Designing an antibody Fv against urease subunit beta

The starting design is an antibody Fv whose heavy chain (HC) and light chain (LC) sit across strands, loops and a short helix of urease subunit beta from Marinomonas sp. All structures and changes in binding described here come from computation, not experiment.

Target: MIPGEIQVAEGVIELNVGRKTVKIRVENTGDRPVQIGSHYHFYEVNPALSFDRELTKGFRLNIASGTAVRFEPGQGREVELVEYAGTKTIYGFRGEVMGKLVGAE

Starting design: VH: QVQLVQSGAEVKKPGASVKVSCKASGYIFTNHRINWMRQAPGQGLEWMGWIYPRSGRKTYADKFQGRVTFTLDTSISTAYMELSRLRSDDTAVYYCARLNVGISSGYPPKSIWGQGTLVTVSS VL: DVVMTQSPLSLPVTLGQPASISCRSSQSVVDSDGYTFLHWYLQKPGQSPQLLIYLVSKRASGVPDRFSGSGSGTDFTLKISRVEAEDVGVYYCMQYLNLRYTFGQGTKLEIK

Here is the predicted structure of the unmutated complex.
């Protein structure tokens, strides 16, 4: 990016980077409650939690920062996940024109 | 591409045990539970329980508690079901399955079954 | 455990005619998020079961639109608007709640 990259040529290589979301059902197969904070990479969460884990690479809970979701023993519940911001996506290499935007998380 | 391939048919005598294998391919074995079902000739499907390879946790249906054991060999992506103290009414086709019938945005549920293993228990 | 009761258990049908299969649960199969975990499987002769309908009314991938599911509370119905020869097999309703599965007894659909 050029000097003053915050000024990123909004009209030249300008990108609106949408963050993907996905809803999945998560089931606690353990005998103890499990709590997952907003920032954890969901692919790597507690092995007692059973879900379509492959869908969750690069995702975290779509909840307010500093909050968490609790899964009671035997509980299944739906959660919404949101993709982490990535520098490649921010560069805007997709659709039409490529550009880079630094993600902030 | 996602497959569950089971061991071949078996003939057993009453009082023996049988161990059916279920080899997974086309996905990360540790990420999904494996369910076991059986179906006696002319009868309906009966759930026996599941094992979760990521954690090793397992649940048995009450009817089978004490006679069935689920085990794993993660190095070869294989689940096993062993049924002991066999009786003639244990004659059935035994299935392993990955039953993912949850809700995922944009990802339809997948239900993948093995081909079945006939176990015949006769004197 | 939740008991699933199907009727009829045997269903002879003339080709091209509609068919209807009933399934009742002994208790609610609605989870804490309000989803009703009631599914239908079809086992064709000589094959493993395949998912037909999930969450009461949603068709699995590749399932023809002549199959429809409905119901609420503890009463559920699978309908085939026009039976074809390939629809022969055993139909099961299945619930999945609290990490435990229960199948109905099965309904054998035959062409008469």
């Amino acid at each position: 990016m050029i000097p003053g990259e915050i000024q990123v040529a909004e009209g030249v290589i300008e990108l609106n980077v949408g963050r993907k979301t996905v809803k999945i059902r998560v089931e606690n197969t353990g005998d103890r409650p499990v709590q997952i904070g907003s920032h954890y990479h969901f692919y790597e969460v507690n092995p007692a939690l059973s879900f379509d884990r492959e869908l969750t690479k690069g995702f975290r809970l779509n909840i307010a920062s500093g909050t968490a979701v609790r899964f009671e023993p035997g509980q299944g519940r739906e959660v919404e996940l949101v993709e982490y911001a990535g520098t490649k996506t921010i560069y805007g290499f997709r659709g039409e024109v490529m550009g880079k935007l630094v993600g902030a998380e | 591409q996602v497959q569950l391939v089971q061991s071949g048919a078996e003939v057993k005598k009453p009082g023996a045990s049988v161990k059916v294998s279920c080899k997974a391919s086309g996905y990360i074995f540790t990420n999904h539970r494996i369910n076991w079902m059986r179906q006696a000739p002319g009868q309906g499907l009966e759930w026996m329980g599941w094992i979760y390879p990521r954690s090793g946790r397992k649940t048995y249906a009450d009817k089978f508690q004490g006679r069935v054991t689920f085990t794993l060999d993660t190095s070869i992506s294989t689940a096993y079901m062993e049924l002991s103290r066999l009786r003639s009414d244990d004659t059935a086709v035994y299935y392993c399955a990955r039953l993912n019938v949850g809700i995922s945005s944009g990802y339809p549920p997948k239900s993948i079954w093995g081909q079945g293993t006939l176990v015949t228990v006769s004197s | 455990d939740v008991v699933m009761t199907q009727s009829p258990l045997s269903l002879p049908v003339t080709l091209g005619q509609p068919a209807s299969i009933s399934c009742r649960s002994s208790q609610s199969v609605v989870d804490s998020d309000g989803y009703t975990f009631l599914h239908w499987y079809l086992q064709k002769p000589g094959q493993s079961p395949q998912l037909l309908i999930y969450l009461v009314s949603k068709r699995a991938s590749g399932v023809p639109d002549r199959f429809s599911g409905s119901g609420s509370g503890t009463d559920f119905t699978l309908k085939i608007s026009r039976v074809e020869a390939e629809d022969v097999g055993v139909y099961y309703c299945m619930q999945y709640l609290n990490l435990r599965y229960t199948f109905g007894q099965g309904t054998k659909l035959e062409i008469k």

Numbering is sequential along each chain, and residues without an HC or LC label belong to the target. The second HC loop lies against Thr29, Gly30 and the stretch from Pro47 to Ser50, while the first reaches the helix at Arg53 and Glu54. The third pairs its backbone with Lys23 and Arg25. Alongside, LC Asp31 forms a salt bridge with Arg25, and LC Tyr35 hydrogen-bonds to Glu78.

1. The first design carries HC Ile28Val, Asn31Asp, Arg33His and Arg57Leu. Originally, HC Asn31 hydrogen-bonds to Glu54 and HC Arg33 pairs with Glu27. The result is a predicted loss. The salt bridge disappears, and HC Asp31 puts a negative charge beside Glu54. Either could be responsible.

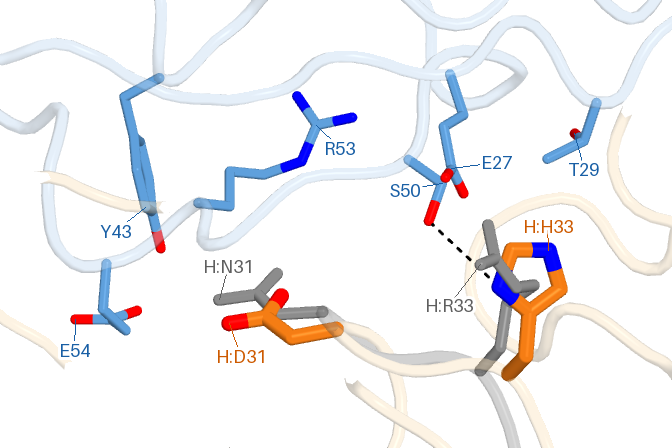
HC Asn31Asp and Arg33His near Glu27, Ser50 and Glu54, with old side chains gray, new ones orange and target residues blue. Only one of the repeated predictions is pictured each time, with dashes for its possible hydrogen bonds; a bond that most other predictions lack is treated as absent in the text.

2. HC Tyr52Ser and Ser104Tyr accompany LC Ser32Leu. HC Tyr52 rests on Leu49 and Ser50, whereas both serines only graze the target. This design comes out behind in the prediction. HC Tyr104 and LC Leu32 find new packing, but HC Ser52 makes no lasting contact, suggesting that serine is too short for this site.

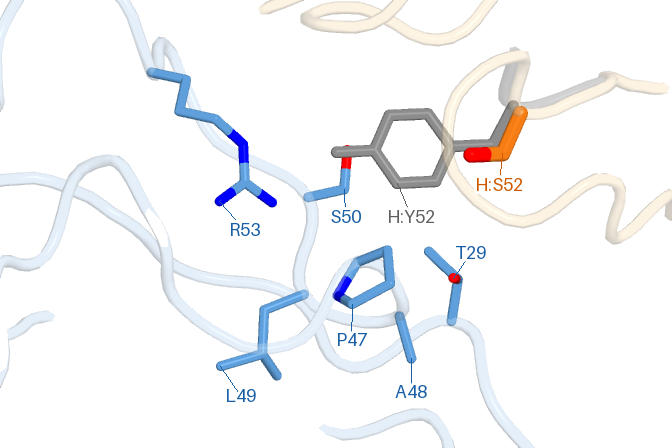
HC Tyr52Ser beside Leu49, Ser50 and Arg53.

3. HC Arg57Ile, Ser104Val and Ser105Thr join LC Tyr96Asp. Beforehand, HC Ser105 pairs with the Lys23 backbone and LC Tyr96 hydrogen-bonds to Glu27. Predicted binding is about unchanged. Both bonds go, perhaps offset by new packing such as HC Ile57 against Thr29 and Ala48. The starting design is retained.

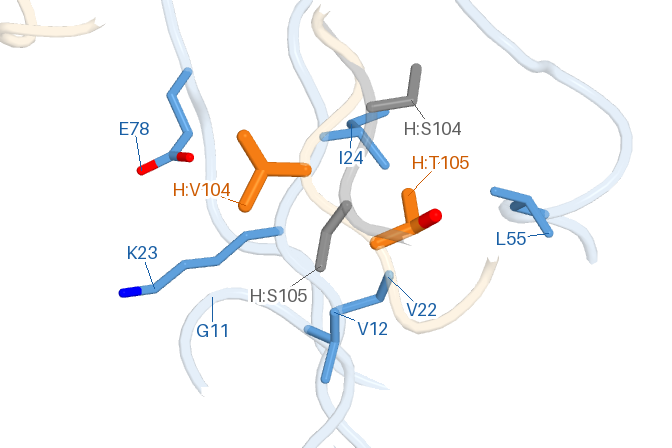
HC Ser105Thr and Ser104Val with Gly11, Lys23 and Leu55.

4. HC Arg33Leu, Arg57Asn and Ile103Leu replace residues touching Glu27, Gly30 and Arg25, respectively. A predicted gain makes this the working design. HC Asn57 packs against Thr29 and hydrogen-bonds to it, a plausible benefit of a short polar side chain, though its effect is not isolated. HC Leu103 lies against Arg25, and HC Leu33 makes little contact, so the Glu27 salt bridge appears dispensable.

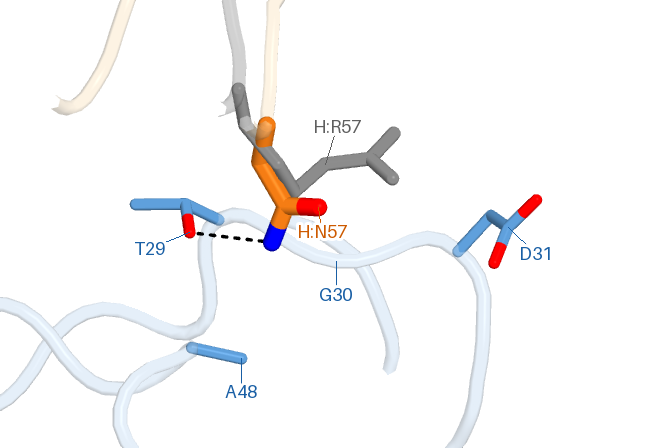
HC Arg57Asn beside Thr29 and Gly30.

5. The mutations are HC Tyr52Lys, Arg54Gly and Leu103Asp. HC Tyr52 covers Thr29, Leu49 and Ser50, HC Arg54 lies along Pro47 and Arg53, and HC Leu103 meets Arg25. The predicted loss is large, and the binder cannot be placed reliably. Removing three packing side chains together may cost too much.

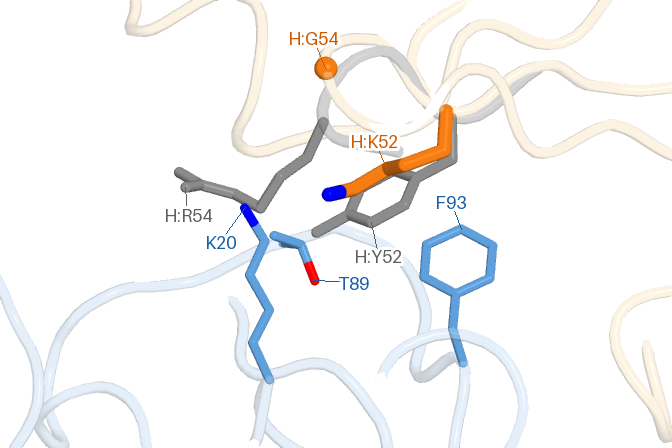
HC Tyr52Lys and Arg54Gly near Lys20, Thr89 and Phe93, with the earlier binder overlaid on the new pose.

6. HC Tyr52Phe, Ser55Met and Ser104Lys come with LC Leu99Lys. The old residues contact the Leu49 backbone, Pro47, Asp52 and Glu27, respectively. This design falls far behind in the prediction. Its placement is too uncertain for contacts to explain why.

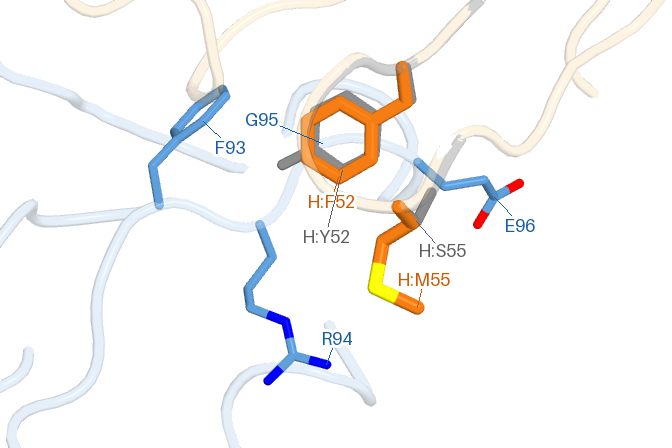
HC Tyr52Phe and Ser55Met near Phe93 to Glu96, with the earlier binder overlaid on the new pose.

7. HC Ser104Val is combined with LC Val29Ile, Asp33Ser and Phe37Leu. HC Ser104 hydrogen-bonds to Asp52, LC Asp33 holds the Glu78 backbone, and LC Phe37 touches Arg25. The combination comes out ahead in the prediction and becomes the working design. HC Val104 settles against hydrophobic Ile24 and Leu55, while LC Ser33 keeps the backbone bond without placing a negative charge near Glu78. Both may help, as may a new bond from LC Ser32 to Gln75.

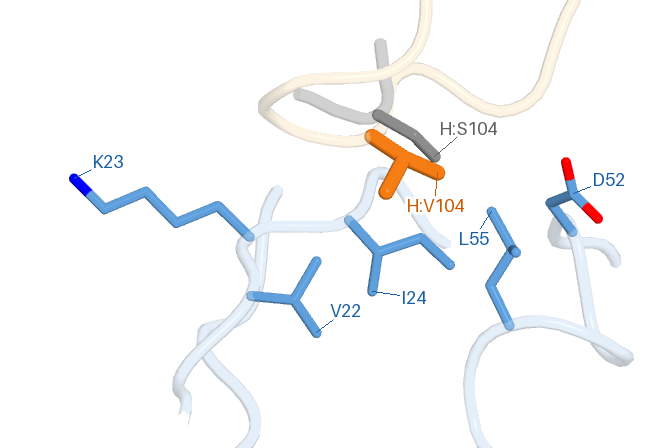
HC Ser104Val beside Ile24, Asp52 and Leu55.

8. HC Asn57Ile, Leu103Ile, Ser105Thr and Tyr107Arg alter residues touching Thr29, Arg25, Lys23 and Leu55, in that order. A loss is predicted. HC Ile57 still packs but cannot hydrogen-bond to Thr29 through its side chain, and HC Val104 leaves Ile24. Either may weaken the fit.

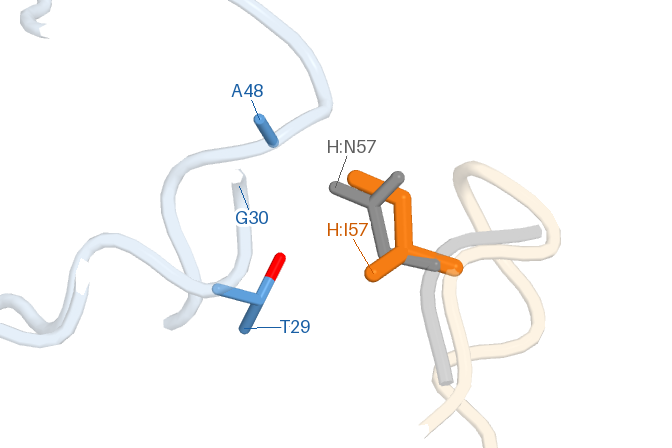
HC Asn57Ile beside Thr29 and Ala48.

9. Next come HC Ile28Asn, Tyr52Gln and Arg54Phe, at positions resting on Glu54, Leu49 and Pro47, respectively. The prediction is a large loss. HC Asn28 and HC Gln52 make new hydrogen bonds, but the third HC loop loses its packing against Ile24 and Leu55. Polar bonds, which compete with water, may be a poor trade for that hydrophobic contact.

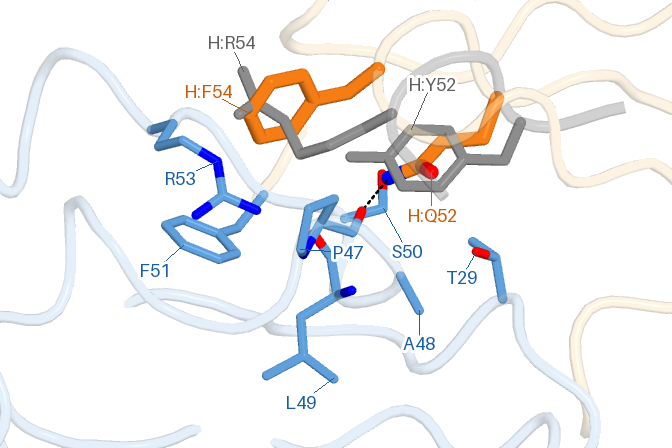
HC Tyr52Gln and Arg54Phe with Thr29, Pro47, Leu49 and Arg53.

10. This design carries HC His32Arg, Arg54Phe and Asn57Tyr. HC His32 only brushes Asp52, while the other two touch Pro47 and Thr29. It comes out behind in the prediction. HC Arg32 gains a salt bridge with Asp52, but losing the Thr29 hydrogen bond and some packing on Leu49 and Leu55 may outweigh it.

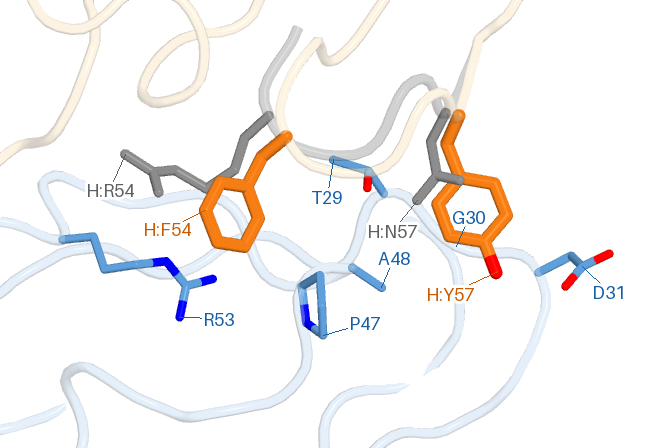
HC Asn57Tyr and Arg54Phe with Thr29, Pro47 and Arg53.

11. HC Asn31Glu and Arg54Trp join LC Asp31Trp and Tyr35Trp. The old LC residues supply the Arg25 salt bridge and a hydrogen bond to Glu78. A large predicted loss follows. The binder adopts another pose, with LC Trp31 near Glu27 and Thr29, possibly because bulky rings cannot reproduce those polar anchors.

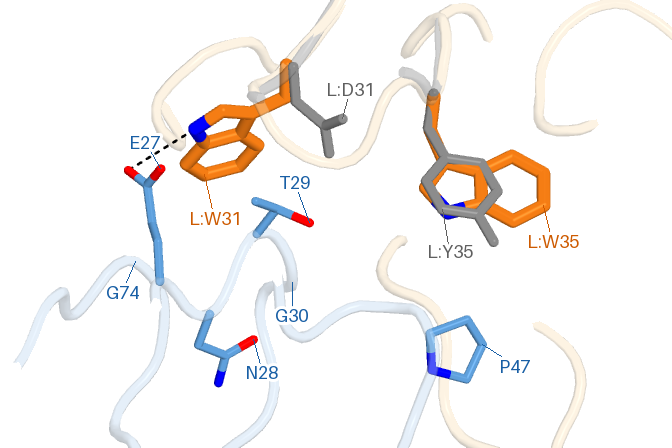
LC Asp31Trp and Tyr35Trp near Glu27, Thr29 and Pro47, with the earlier binder overlaid on the new pose.

12. HC Tyr52Met, Ser55Val and Gly102His change the tyrosine bonded to the Leu49 backbone and two residues with little or no contact. The prediction puts this design behind. HC Val55 packs against Pro47 and HC His102 bonds to Ser50, but these additions apparently fail to repay the lost Leu49 contacts and HC Asn57's lost packing on Thr29.

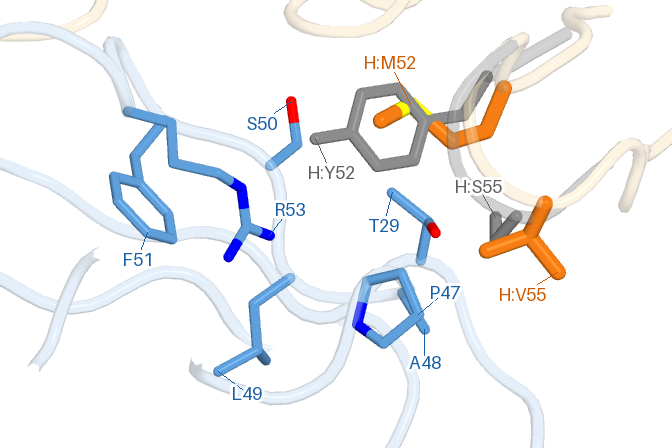
HC Tyr52Met and Ser55Val with Pro47, Leu49 and Ser50.

13. HC Leu33Arg, Arg54Tyr and Asn57Lys are tried together. HC Leu33 scarcely reaches the target, HC Arg54 lies on Pro47, and HC Asn57 bonds to Thr29. The outcome is a large predicted loss. The Glu27 salt bridge returns, but the Thr29 bond goes and HC Tyr52 releases Thr29 and Leu49, suggesting a poorly seated second HC loop.

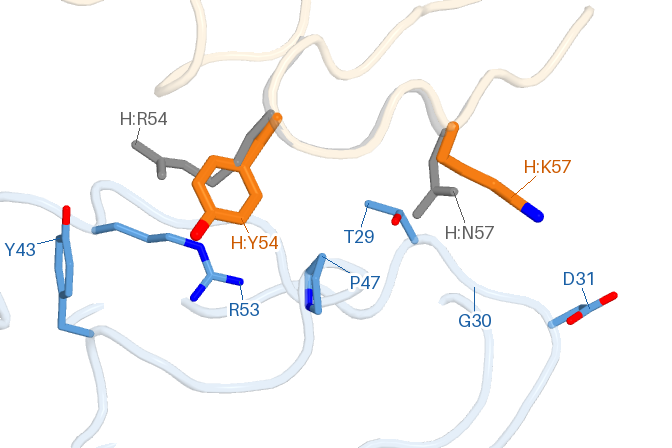
HC Arg54Tyr and Asn57Lys near Thr29, Pro47 and Arg53, with the earlier binder overlaid on the new pose.

14. HC Leu33Arg now accompanies HC Tyr52Leu and LC Ser33Asp, which replace residues bonded to the Leu49 and Glu78 backbones. The prediction is roughly level, so the working design stays. HC Leu52 packs against Thr29, Ala48 and Ser50, and HC Arg33 pairs with Glu27. Together they may compensate for the missing tyrosine.

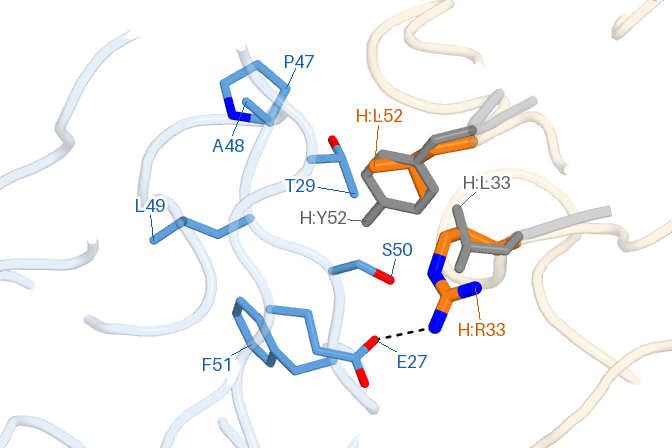
HC Tyr52Leu and Leu33Arg with Glu27, Thr29 and Ser50.

15. HC Ser55Thr, Leu103Gln and Tyr107Met affect a faint contact with Pro47 and firmer ones with Arg25 and Leu55. Little change is predicted, and none is carried forward. HC Gln103 keeps the Arg25 backbone bond and reaches Phe51 and Asp52, perhaps balancing the packing lost at Ile24 and Leu55.

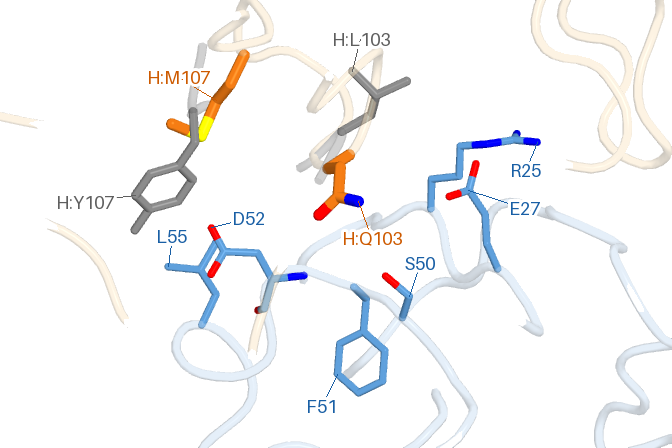
HC Leu103Gln and Tyr107Met with Arg25, Phe51, Asp52 and Leu55.

16. HC Asn57Lys comes with LC Ser33Asp and Leu37Met, at positions touching Thr29, Glu78 and Arg25. This gives a predicted loss. Both new LC residues keep their partners, but HC Lys57 hardly meets Thr29. That lost bond is a likely contributor, and the negative charge restored near Glu78 may add to it.

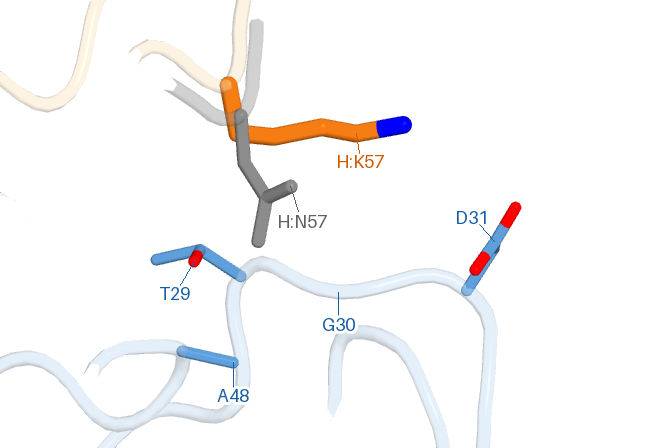
HC Asn57Lys beside Thr29 and target Asp31.

17. HC Ile28Asp joins LC Asp31Tyr and Ser32Leu. The old residues pack against Glu54, pair with Arg25 and hydrogen-bond to Gln75, respectively. The design comes out far behind in the prediction. The pose changes, bringing LC Tyr31 to Thr29 and Pro47. As in design 11, the Arg25 salt bridge is gone, which suggests that it helps orient the binder.

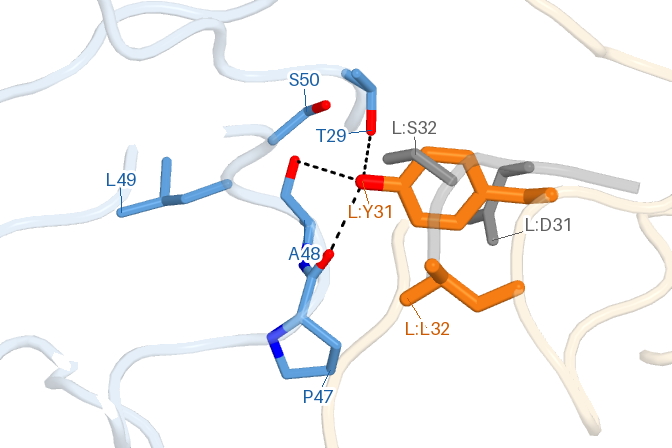
LC Asp31Tyr and Ser32Leu near Thr29, Pro47 and Ala48, with the earlier binder overlaid on the new pose.

18. HC Arg54Trp, Asn57Asp and Ser105Leu replace residues contacting Pro47, Thr29 and Lys23. The predicted loss is large. All three partners are retained, and HC Asp57 even keeps the Thr29 hydrogen bond. Some packing on Leu55 and Arg25 goes, but the contacts do not readily explain so great a drop.

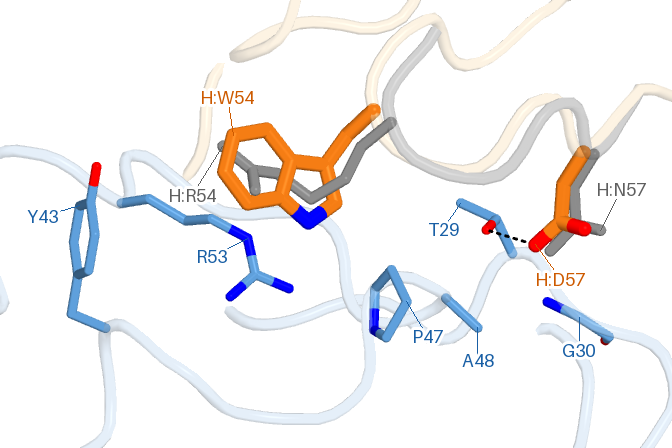
HC Asn57Asp and Arg54Trp with Thr29, Gly30, Pro47 and Arg53.

19. HC Ser105Thr is combined with LC Lys58Asn and Tyr96His. HC Ser105 bonds to the Lys23 backbone, while the LC residues make little or no contact. A slight predicted gain makes this the working design. HC Thr105 trades the backbone bonds for packing on Lys23 and a hydrogen bond to Glu78. This may account for the edge, although the same mutation brings no overall gain in designs 3 and 8, where that bond is absent.

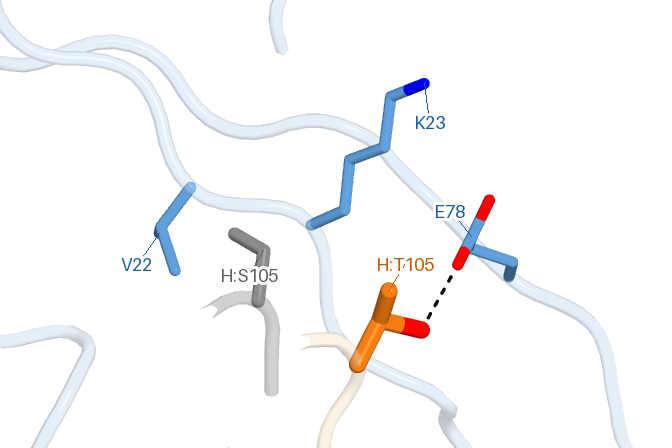
HC Ser105Thr beside Val22, Lys23 and Glu78.

Design 19 is the best overall, accumulating the mutations of designs 4, 7 and 19. It comes out far ahead of the start in the prediction, and its interface is modelled with confidence.

Final design: VH: QVQLVQSGAEVKKPGASVKVSCKASGYIFTNHLINWMRQAPGQGLEWMGWIYPRSGNKTYADKFQGRVTFTLDTSISTAYMELSRLRSDDTAVYYCARLNVGLVTGYPPKSIWGQGTLVTVSS VL: DVVMTQSPLSLPVTLGQPASISCRSSQSIVDSSGYTLLHWYLQKPGQSPQLLIYLVSNRASGVPDRFSGSGSGTDFTLKISRVEAEDVGVYYCMQHLNLRYTFGQGTKLEIK

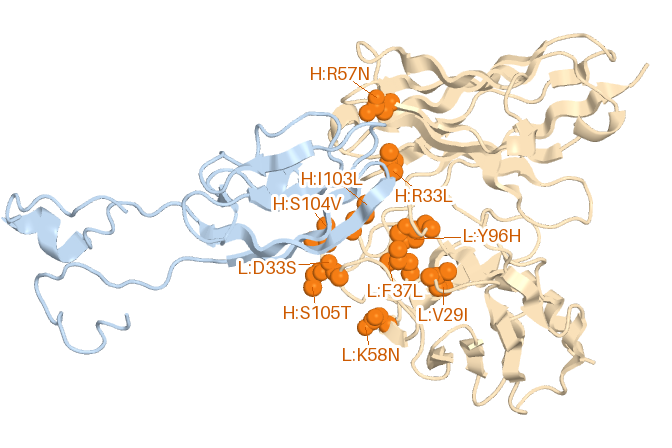
The final complex, with the target pale blue, the binder pale orange and side chains that differ from the start as orange spheres.

For this target, the predictions favor a mixture of close packing and well-placed polar groups, although mutations made in groups leave each position's role an inference. Against Thr29 and the loop from Pro47 to Ser50, they favor a substantial packing residue at HC 52, with tyrosine retained and leucine tolerated in one combination, and a short, neutral hydrogen-bonding asparagine at HC 57. They also favor arginine at HC 54: despite the like charge of nearby Arg53, every design replacing it falls behind.

In the third HC loop, the favored arrangement is backbone pairing from HC 103 to Arg25, a compact hydrophobic valine at HC 104 against Ile24 and Leu55, and, more tentatively, threonine at HC 105. On the LC side, it is aspartate at LC 31 for Arg25, with hydroxyl-bearing residues at LC 32, 33 and 35 facing the strand from Gln75 to Glu78. The predictions argue against aromatic rings at LC 31 or HC 54, lysine at HC 57, an acid at HC 31 beside Glu54, and adding contacts at the expense of these anchors.